# A nanobody against a YlbF family regulator from Pseudobacteroides

The target is a YlbF family regulator from the bacterium Pseudobacteroides; the chain used here may be one domain of it. The binder is a nanobody, a single antibody domain that reaches its target mainly through three loops, CDR1 to CDR3. Nothing here is measured: the structures and the binding outcomes are all computed.

Target sequence: MDIIDKAKELGNMLKESQQMANLKKAEETLMQDDKGKGFLNDLYMLQQEMSDAMSETTDKSVIEDINNRYSLKQNEVLSYEVTRSYFEAKGNFDKLMKQINDVIMYSLTGQEPCSDDNCSSCGCGCDH

Starting binder sequence: QVQLQESGGGLVQAGGSLRLSCAVSGSFLFLGNIGWYRQAPGKQREFVASIGIFGLSFYRDSVKGRFTISRDNAKNTVYLQMNSLKPEDTAVYYCNAKRQGFFTPPSESNYWGQGTQVTVSS

Predicted complex (target, then binder):
Amino acid sequence: MDIIDKAKELGNMLKESQQMANLKKAEETLMQDDKGKGFLNDLYMLQQEMSDAMSETTDKSVIEDINNRYSLKQNEVLSYEVTRSYFEAKGNFDKLMKQINDVIMYSLTGQEPCSDDNCSSCGCGCDH
Amino acid sequence: QVQLQESGGGLVQAGGSLRLSCAVSGSFLFLGNIGWYRQAPGKQREFVASIGIFGLSFYRDSVKGRFTISRDNAKNTVYLQMNSLKPEDTAVYYCNAKRQGFFTPPSESNYWGQGTQVTVSS
């Protein structure tokens, strides 16, 4: 069995994973939910406002206002089941993909990812 | 390693249409959001549209109803159909791919294309 066959097997396992199914369901639910789509669109627009304000060296009171509105919108997104479920499913899938990447990198290099307990050897800027 | 290649830009008269393409390579399936940003001369880069792996899409208010983002996962390609173009749509359009949603701080895992020029003449 060659390396391409193994890649196909991994692809099929990802396609059938619970994480993929959950993300698909959450996306489909959100696509039919005008309130949830509105919350996420507002959050995207506020992210852009923050980026613009920080690069322009804008008045501190303007930056604080944008931060407050972003935090309030973020709370709305987290408090609404449809949008919260979407970001949980997306996060779980991103975590799975990171785990796969970490396993492959460990196999290639023999070096474990940094852990909170044993950060001394990784050189990732641990302060402890 | 993910690479993004934009195509489909050009010169078009106001009211015209263009279709931008963004081909993703270096990963057979990119699961994060893929979208479009644009930057006009002397302006900051601004969000245009994004799409998730199952078709969830978001648009800047000024392009809603005129622009449509779509995604073909089998070809690993994202399209931006731009209709009813206005001179203010003139910009370099960049494809962008993000691994994380927008709950976390902007990820350093952002990937950007080279950009494609769209010029809308009056």

Numbering simply counts along each chain, so binder positions do not follow the usual antibody schemes.

The site is almost entirely helical. It mixes greasy side chains (L23, L30, L40, L43, L78, Y44, Y86, F87 and F93 among them) with charged ones: K24, K37 and K90 are basic, E27 and D94 acidic. A binder here has to cover grease without ignoring charge.

## F102->G and F103->I

Both changes sit in CDR3. The model does not settle on a placement for the starting binder, so neither F102 nor F103 has a target contact we can read. It seems that the F102->G, F103->I variant binds the target about as strongly as the running best, by prediction, and the start stays in place. This mutant does get a settled placement: I103 sits against L43, Q74, V77, L78 and F87, its backbone hydrogen-bonds to Y70, and G102 just reaches F87. Isoleucine probably keeps some greasy contact while glycine gives up a side chain, but the pair cannot be separated.

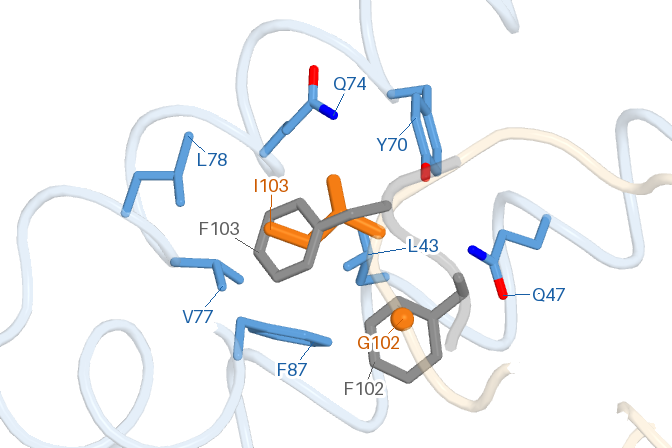
Close-up of F102->G and F103->I near target residues L43, Q47, Y70, Q74, V77, L78 and F87, with old side chains gray, new ones orange and the target blue. Here and below, any dashes link polar atoms that lie close in one sampled model; a bond that most other predictions lack is treated as absent in the text.

## L31->K, F54->L, L56->F and F58->Y

L31 is in CDR1 and the other three are in CDR2. The running best is still the unplaced start, so the old contacts are unknown. Introducing these four changes is predicted to lower binding to the target. The mutant has no reliable placement either. L31->K puts a charge where there was grease, which may cost something, but no single change can be blamed.

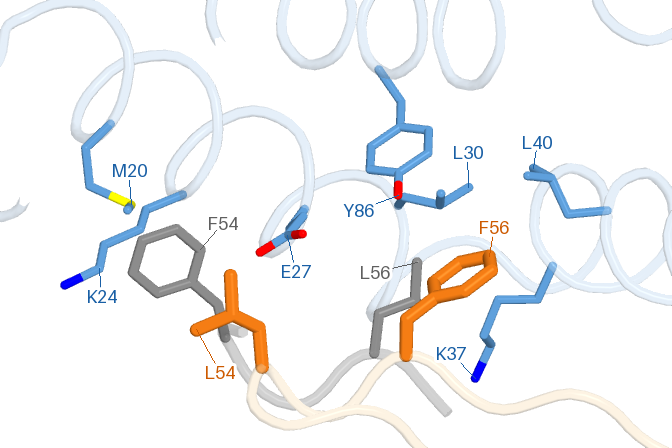
Close-up of F54->L and L56->F, with target residues M20, K24, E27, L30, K37, L40 and Y86.

## S50->G, F54->S, F58->Y and F103->Q

Three changes are in CDR2 and F103->Q is in CDR3. None of the old residues has a contact the model is sure of. The four-change variant is predicted to bind the target worse, so the start carries on. The new residues have no dependable contacts. Two phenylalanines give way to small or polar side chains, and that lost grease is a likely part of the cost.

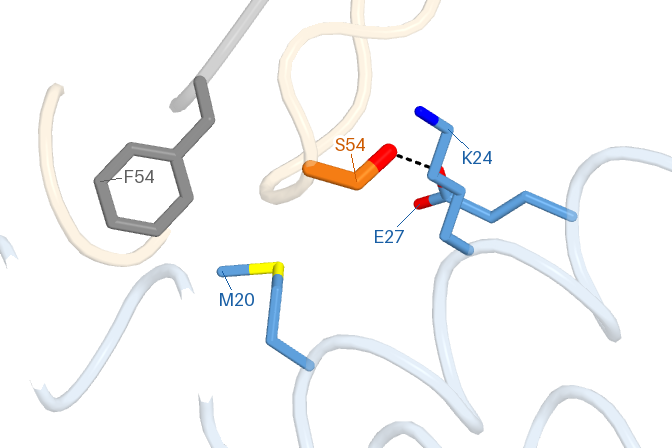
Close-up of F54->S near target residues M20, K24 and E27, with the old binder laid onto the new pose.

## I53->V, G55->L, L56->F and F102->G

This mutant alters three CDR2 positions and one in CDR3, again from a binder whose contacts are unresolved. If the binder takes on these changes, its engagement with the target will likely be impaired. The contacts stay unresolved and do not explain the drop. The changes shrink some side chains and enlarge others, so the result says little about any one of them.

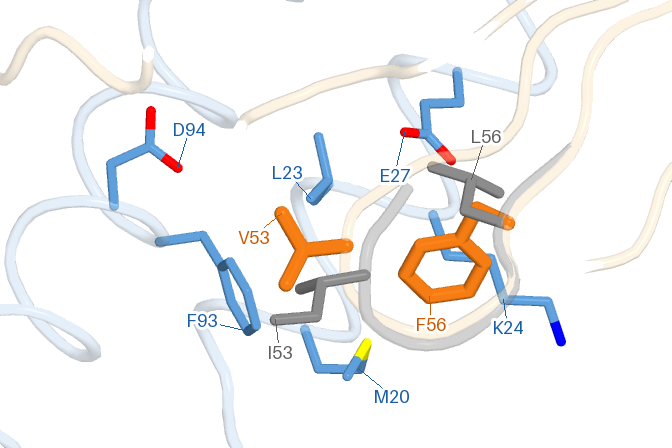
Close-up of I53->V and L56->F near target residues M20, L23, K24, E27, F93 and D94, with the old binder laid onto the new pose.

## L31->F, S50->I, F54->M and F102->W

The changes cover CDR1 (L31), CDR2 (S50 and F54) and CDR3 (F102). What the old residues touch is still unknown. It seems that this variant binds the target less strongly than the running best, as modelled. No trustworthy contacts appear. Every new side chain is greasy, so grease alone does not seem to be enough; which swap hurts is open.

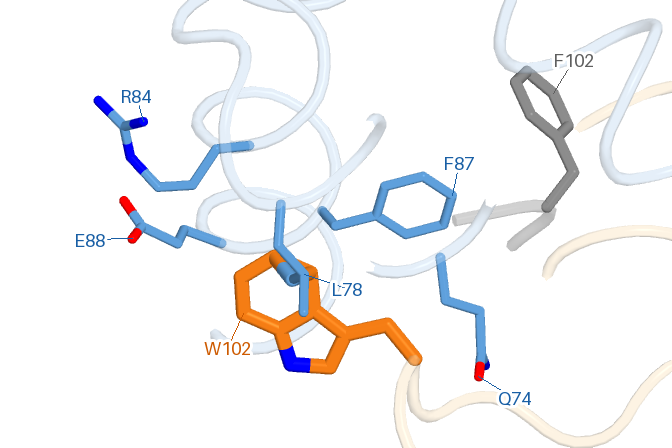
Close-up of F102->W near target residues Q74, L78, R84, F87 and E88, with the old binder laid onto the new pose.

## F54->L

This is a single change in CDR2, and F54 has no readable contact in the running best. Introducing F54->L is predicted to lower binding to the target. The placement remains uncertain, but with one change the predicted loss belongs to position 54. Leucine is greasy but smaller than phenylalanine and has no aromatic ring, which may be what is missed.

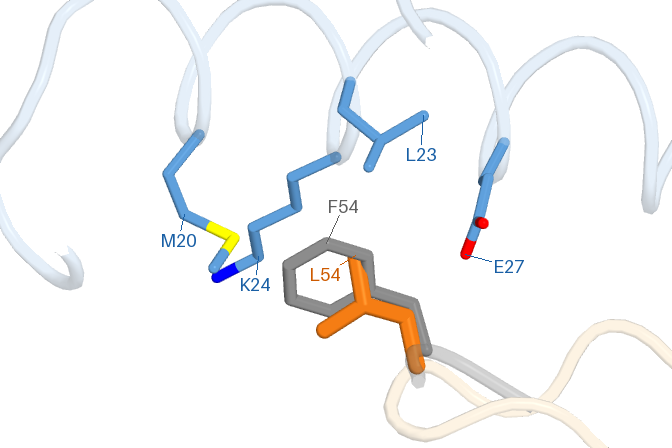
Close-up of F54->L with target residues M20, L23, K24 and E27.

## G52->T, I53->S, F54->A and F102->G

Three neighbors in CDR2 change together with F102 in CDR3. The old contacts are undefined. The variant is predicted to bind the target worse, and the start remains the running best. The model finds no firm position for the mutant. I53, F54 and F102 all lose greasy bulk, a plausible cause, though the shares are unknown.

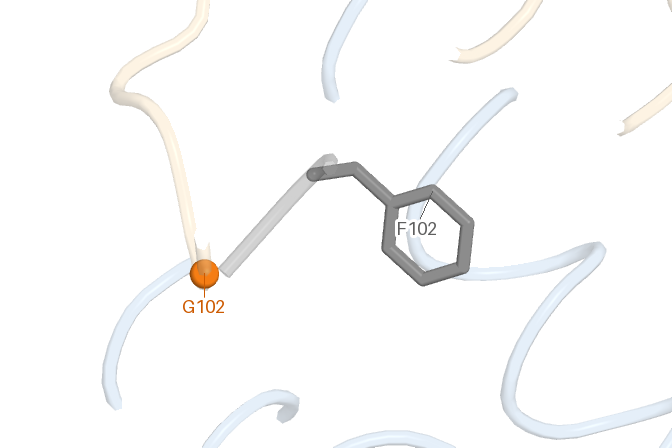
Close-up of F102->G, with the old binder laid onto the new pose and no target residue close enough to be drawn.

## N33->W, S50->G, L56->Y and F58->L

N33 is in CDR1; the other three positions are in CDR2. None has an established contact beforehand. If the binder takes on these four changes, its engagement with the target will likely be impaired. The contacts give no explanation, since the mutant is not placed reliably. Asparagine to tryptophan is a large jump in size, but it is only one of four changes.

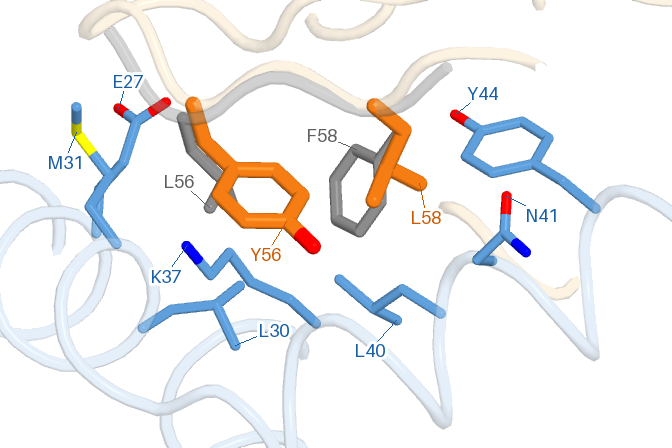
Close-up of L56->Y and F58->L with target residues E27, L30, M31, K37, L40, N41 and Y44.

## G101->Y

G101 is in CDR3, next to F102, and its surroundings in the running best are unresolved. It seems that the G101->Y variant binds the target less strongly than the running best, according to the model. The new tyrosine has no dependable contact. As the only change, it carries the loss; a bulky ring where there was no side chain may simply not fit.

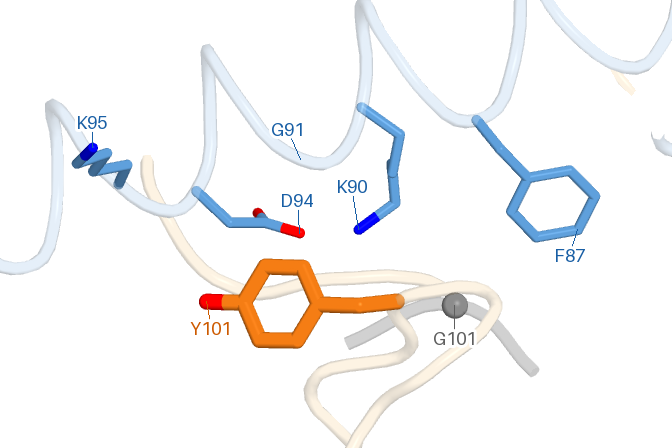
Close-up of G101->Y with target residues F87, K90, G91, D94 and K95.

## F54->Y and F103->M

One change is in CDR2 and the other in CDR3, and neither phenylalanine has a contact we can trust yet. Introducing F54->Y and F103->M is predicted to lower binding to the target. The model still offers no firm contacts. Tyrosine adds a polar hydroxyl and methionine removes a ring; either could matter, and this mutant does not tell them apart.

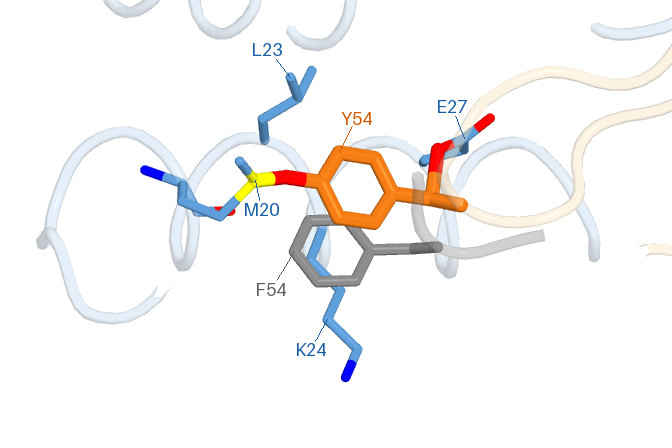
Close-up of F54->Y with target residues M20, L23, K24 and E27.

## I53->M and Q100->S

I53 is in CDR2 and Q100 in CDR3. Neither has a known contact in the start. The I53->M, Q100->S variant is predicted to bind the target better, so both changes are carried forward into a new running best. The binder now has a settled placement. M53 lies against M20 and F93, with a backbone hydrogen bond to E27, while S100 only grazes D94. Methionine's long, greasy side chain suits M20 and F93, which makes it the likelier contributor, but the two changes are not tested apart.

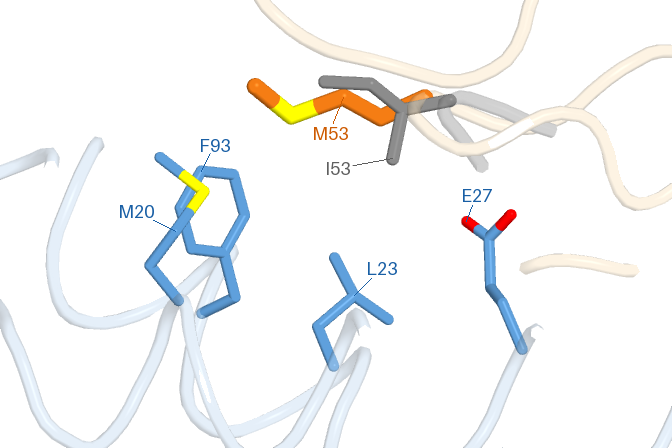
Close-up of I53->M with target residues M20, L23, E27 and F93.

## F103->L

In the new running best, F103 in CDR3 rests against F87. If the binder takes on F103->L, its engagement with the target will likely be impaired. The contacts do not show why: L103 still meets F87 and adds L78, and L56 elsewhere gains contact with K37. Losing the aromatic ring may count for more than the extra neighbors, but that is a guess.

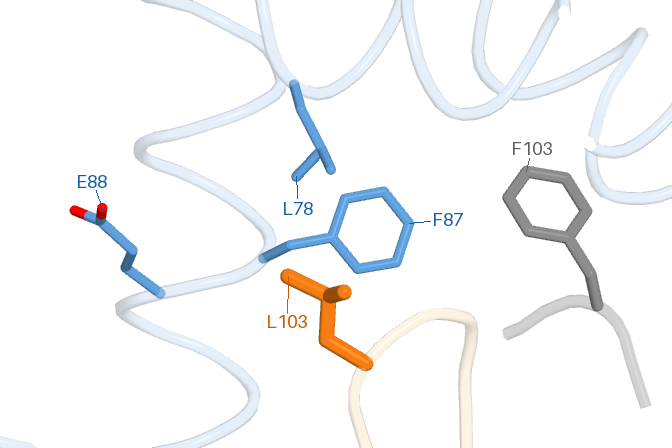
Close-up of F103->L near target residues L78, F87 and E88, with the old binder laid onto the new pose.

## S50->L, F54->Q, Y59->Q and G101->Y

Three CDR2 changes join one in CDR3. Beforehand, S50 hydrogen-bonds to Y44, and F54 nestles among M20, L23, K24 and E27 with a backbone hydrogen bond to E27. Y59 lightly meets N41, and G101 lightly meets D94. It seems that this variant binds the target far less strongly than the running best, by prediction. The settled placement is gone, and those contacts with it. Swapping F54 for polar glutamine probably hurts, but four changes share the loss.

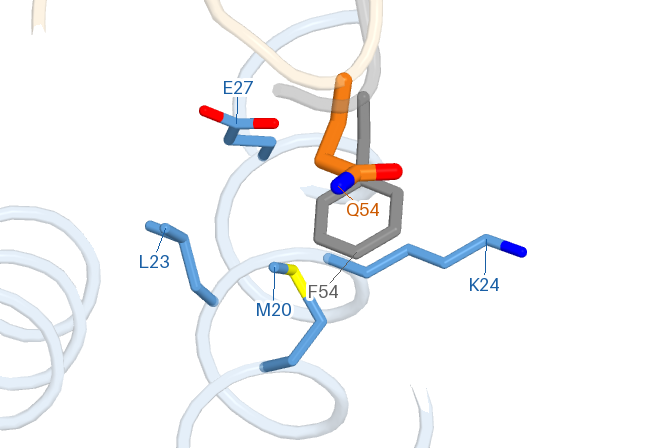
Close-up of F54->Q with target residues M20, L23, K24 and E27.

## F54->N and F58->E

Both are in CDR2. F54 has the contacts just described, and F58 covers K37, L40, N41 and Y44. Introducing F54->N and F58->E is predicted to lower binding to the target by a large margin. No reliable contacts remain. Two greasy rings become one polar and one charged side chain, a likely poor match for M20, L23 and L40. K37 might have welcomed an acid, but any such benefit does not rescue the pair.

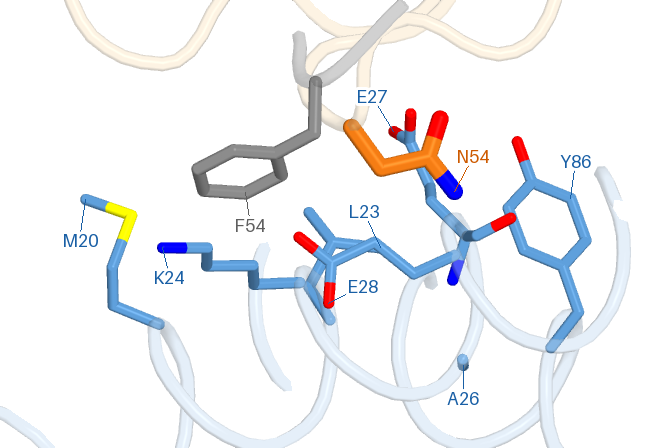
Close-up of F54->N near target residues M20, L23, K24, A26, E27, E28 and Y86, with the variant laid onto the earlier design's pose.

## F30->S, K98->N, T104->V and P105->M

F30 is in CDR1 and the rest are in CDR3. None of the four old residues holds a lasting contact with the target. The four-change variant is predicted to bind the target better, and all four changes go into the running best. The contacts barely account for it: V104 and M105 only brush Q47, while S30 and N98 still have no steady partner. The credit stays with the group.

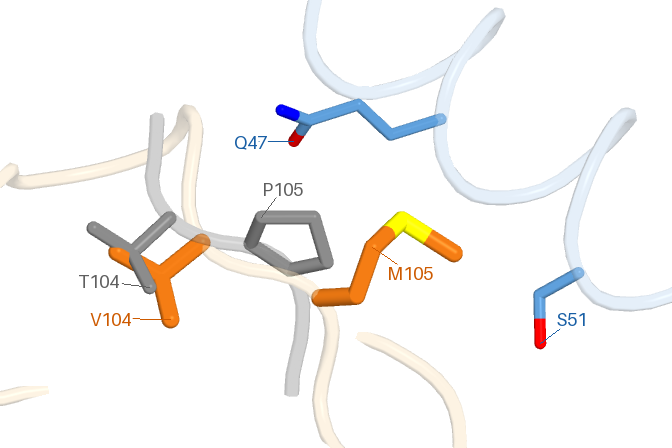
Close-up of T104->V and P105->M with target residues Q47 and S51.

## N33->E

N33 in CDR1 makes only slight contact with Y86 and K90. If the binder takes on N33->E, its engagement with the target will likely be enhanced, and the change is carried forward. E33 sits against K90 and forms a salt bridge with it, and this pairing of opposite charges is the likely gain. Other contacts shift too. F28 reaches L14 but leaves N101, L29 reaches K98, and the backbone of N98 hydrogen-bonds to K90. M53 no longer touches M20, nor F102 L40.

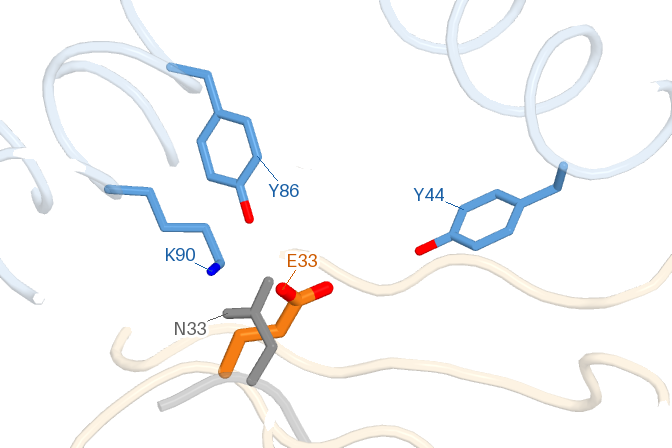
Close-up of N33->E with target residues Y44, Y86 and K90.

## L56->R

L56 in CDR2 lies against E27, L30, M31 and Y86, and its backbone hydrogen-bonds to E27. The L56->R variant is predicted to bind the target much worse. The model no longer places the binder with any certainty. Arginine could in principle attract E27, but its charge is probably a poor trade for grease beside L30, M31 and Y86.

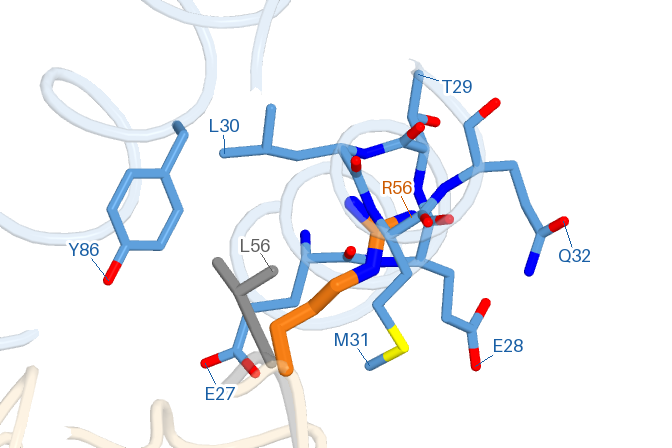
Close-up of L56->R near target residues E27, E28, T29, L30, M31, Q32 and Y86, with the variant laid onto the earlier design's pose.

## F54->Y

F54 still sits among M20, L23, K24 and E27, with its backbone hydrogen bond to E27. It seems that the F54->Y variant binds the target far less strongly than the running best, as computed. The settled contacts vanish. Tyrosine keeps the ring and adds a hydroxyl, so the added polarity is the likely problem.

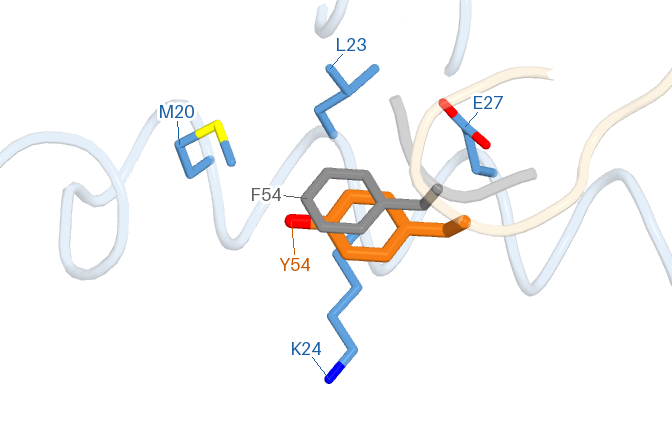
Close-up of F54->Y with target residues M20, L23, K24 and E27.

## The overall best

The best design is the N33->E mutant. It differs from the start by F30->S, N33->E, I53->M, K98->N, Q100->S, T104->V and P105->M, and its predicted binding is far better than the start's.

Final binder sequence: QVQLQESGGGLVQAGGSLRLSCAVSGSFLSLGEIGWYRQAPGKQREFVASIGMFGLSFYRDSVKGRFTISRDNAKNTVYLQMNSLKPEDTAVYYCNANRSGFFVMPSESNYWGQGTQVTVSS

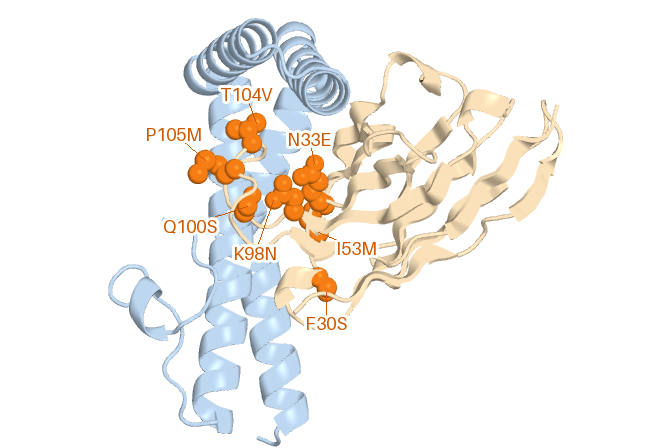
The whole final complex, with the target pale blue, the binder pale orange and the side chains that differ from the start shown as orange spheres.

## What this target wants from a binder

The predictions favor a greasy CDR2 centered on F54. It fits among M20, L23, K24 and E27, and every replacement tried there is predicted to lose. Leucine and tyrosine each lose as single changes, so both the ring and its lack of a polar group seem to matter. L56 should stay a leucine: arginine alone is predicted to cost a lot, and the aromatic swaps lose too, though only in company. F58, against K37, L40 and Y44, also looks best kept, but it was never changed alone. M53 is favored with less certainty, because it arrived with Q100->S. In the final model, the backbones of positions 53 to 56 all hydrogen-bond to E27, so the shape of this loop probably matters as well.

In CDR1, position 33 wants an acid to pair with K90. F28, L29 and L31 add greasy contact nearby, with F28 reaching L10, L14, M97, I100 and I104. The two changes tried at L31 lose only within groups.

In CDR3, F102 and F103 meet F87, with L78 and L43 close by. Keeping F103 aromatic is the safer choice, since leucine alone is predicted to do worse, although isoleucine paired with F102->G roughly held level. G101 is best left small.

What to avoid, then, is polar or charged side chains in the greasy CDR2 positions, and bulk at G101. S50, which hydrogen-bonds to Y44, is also best left alone, though its replacements were only ever tried alongside other changes.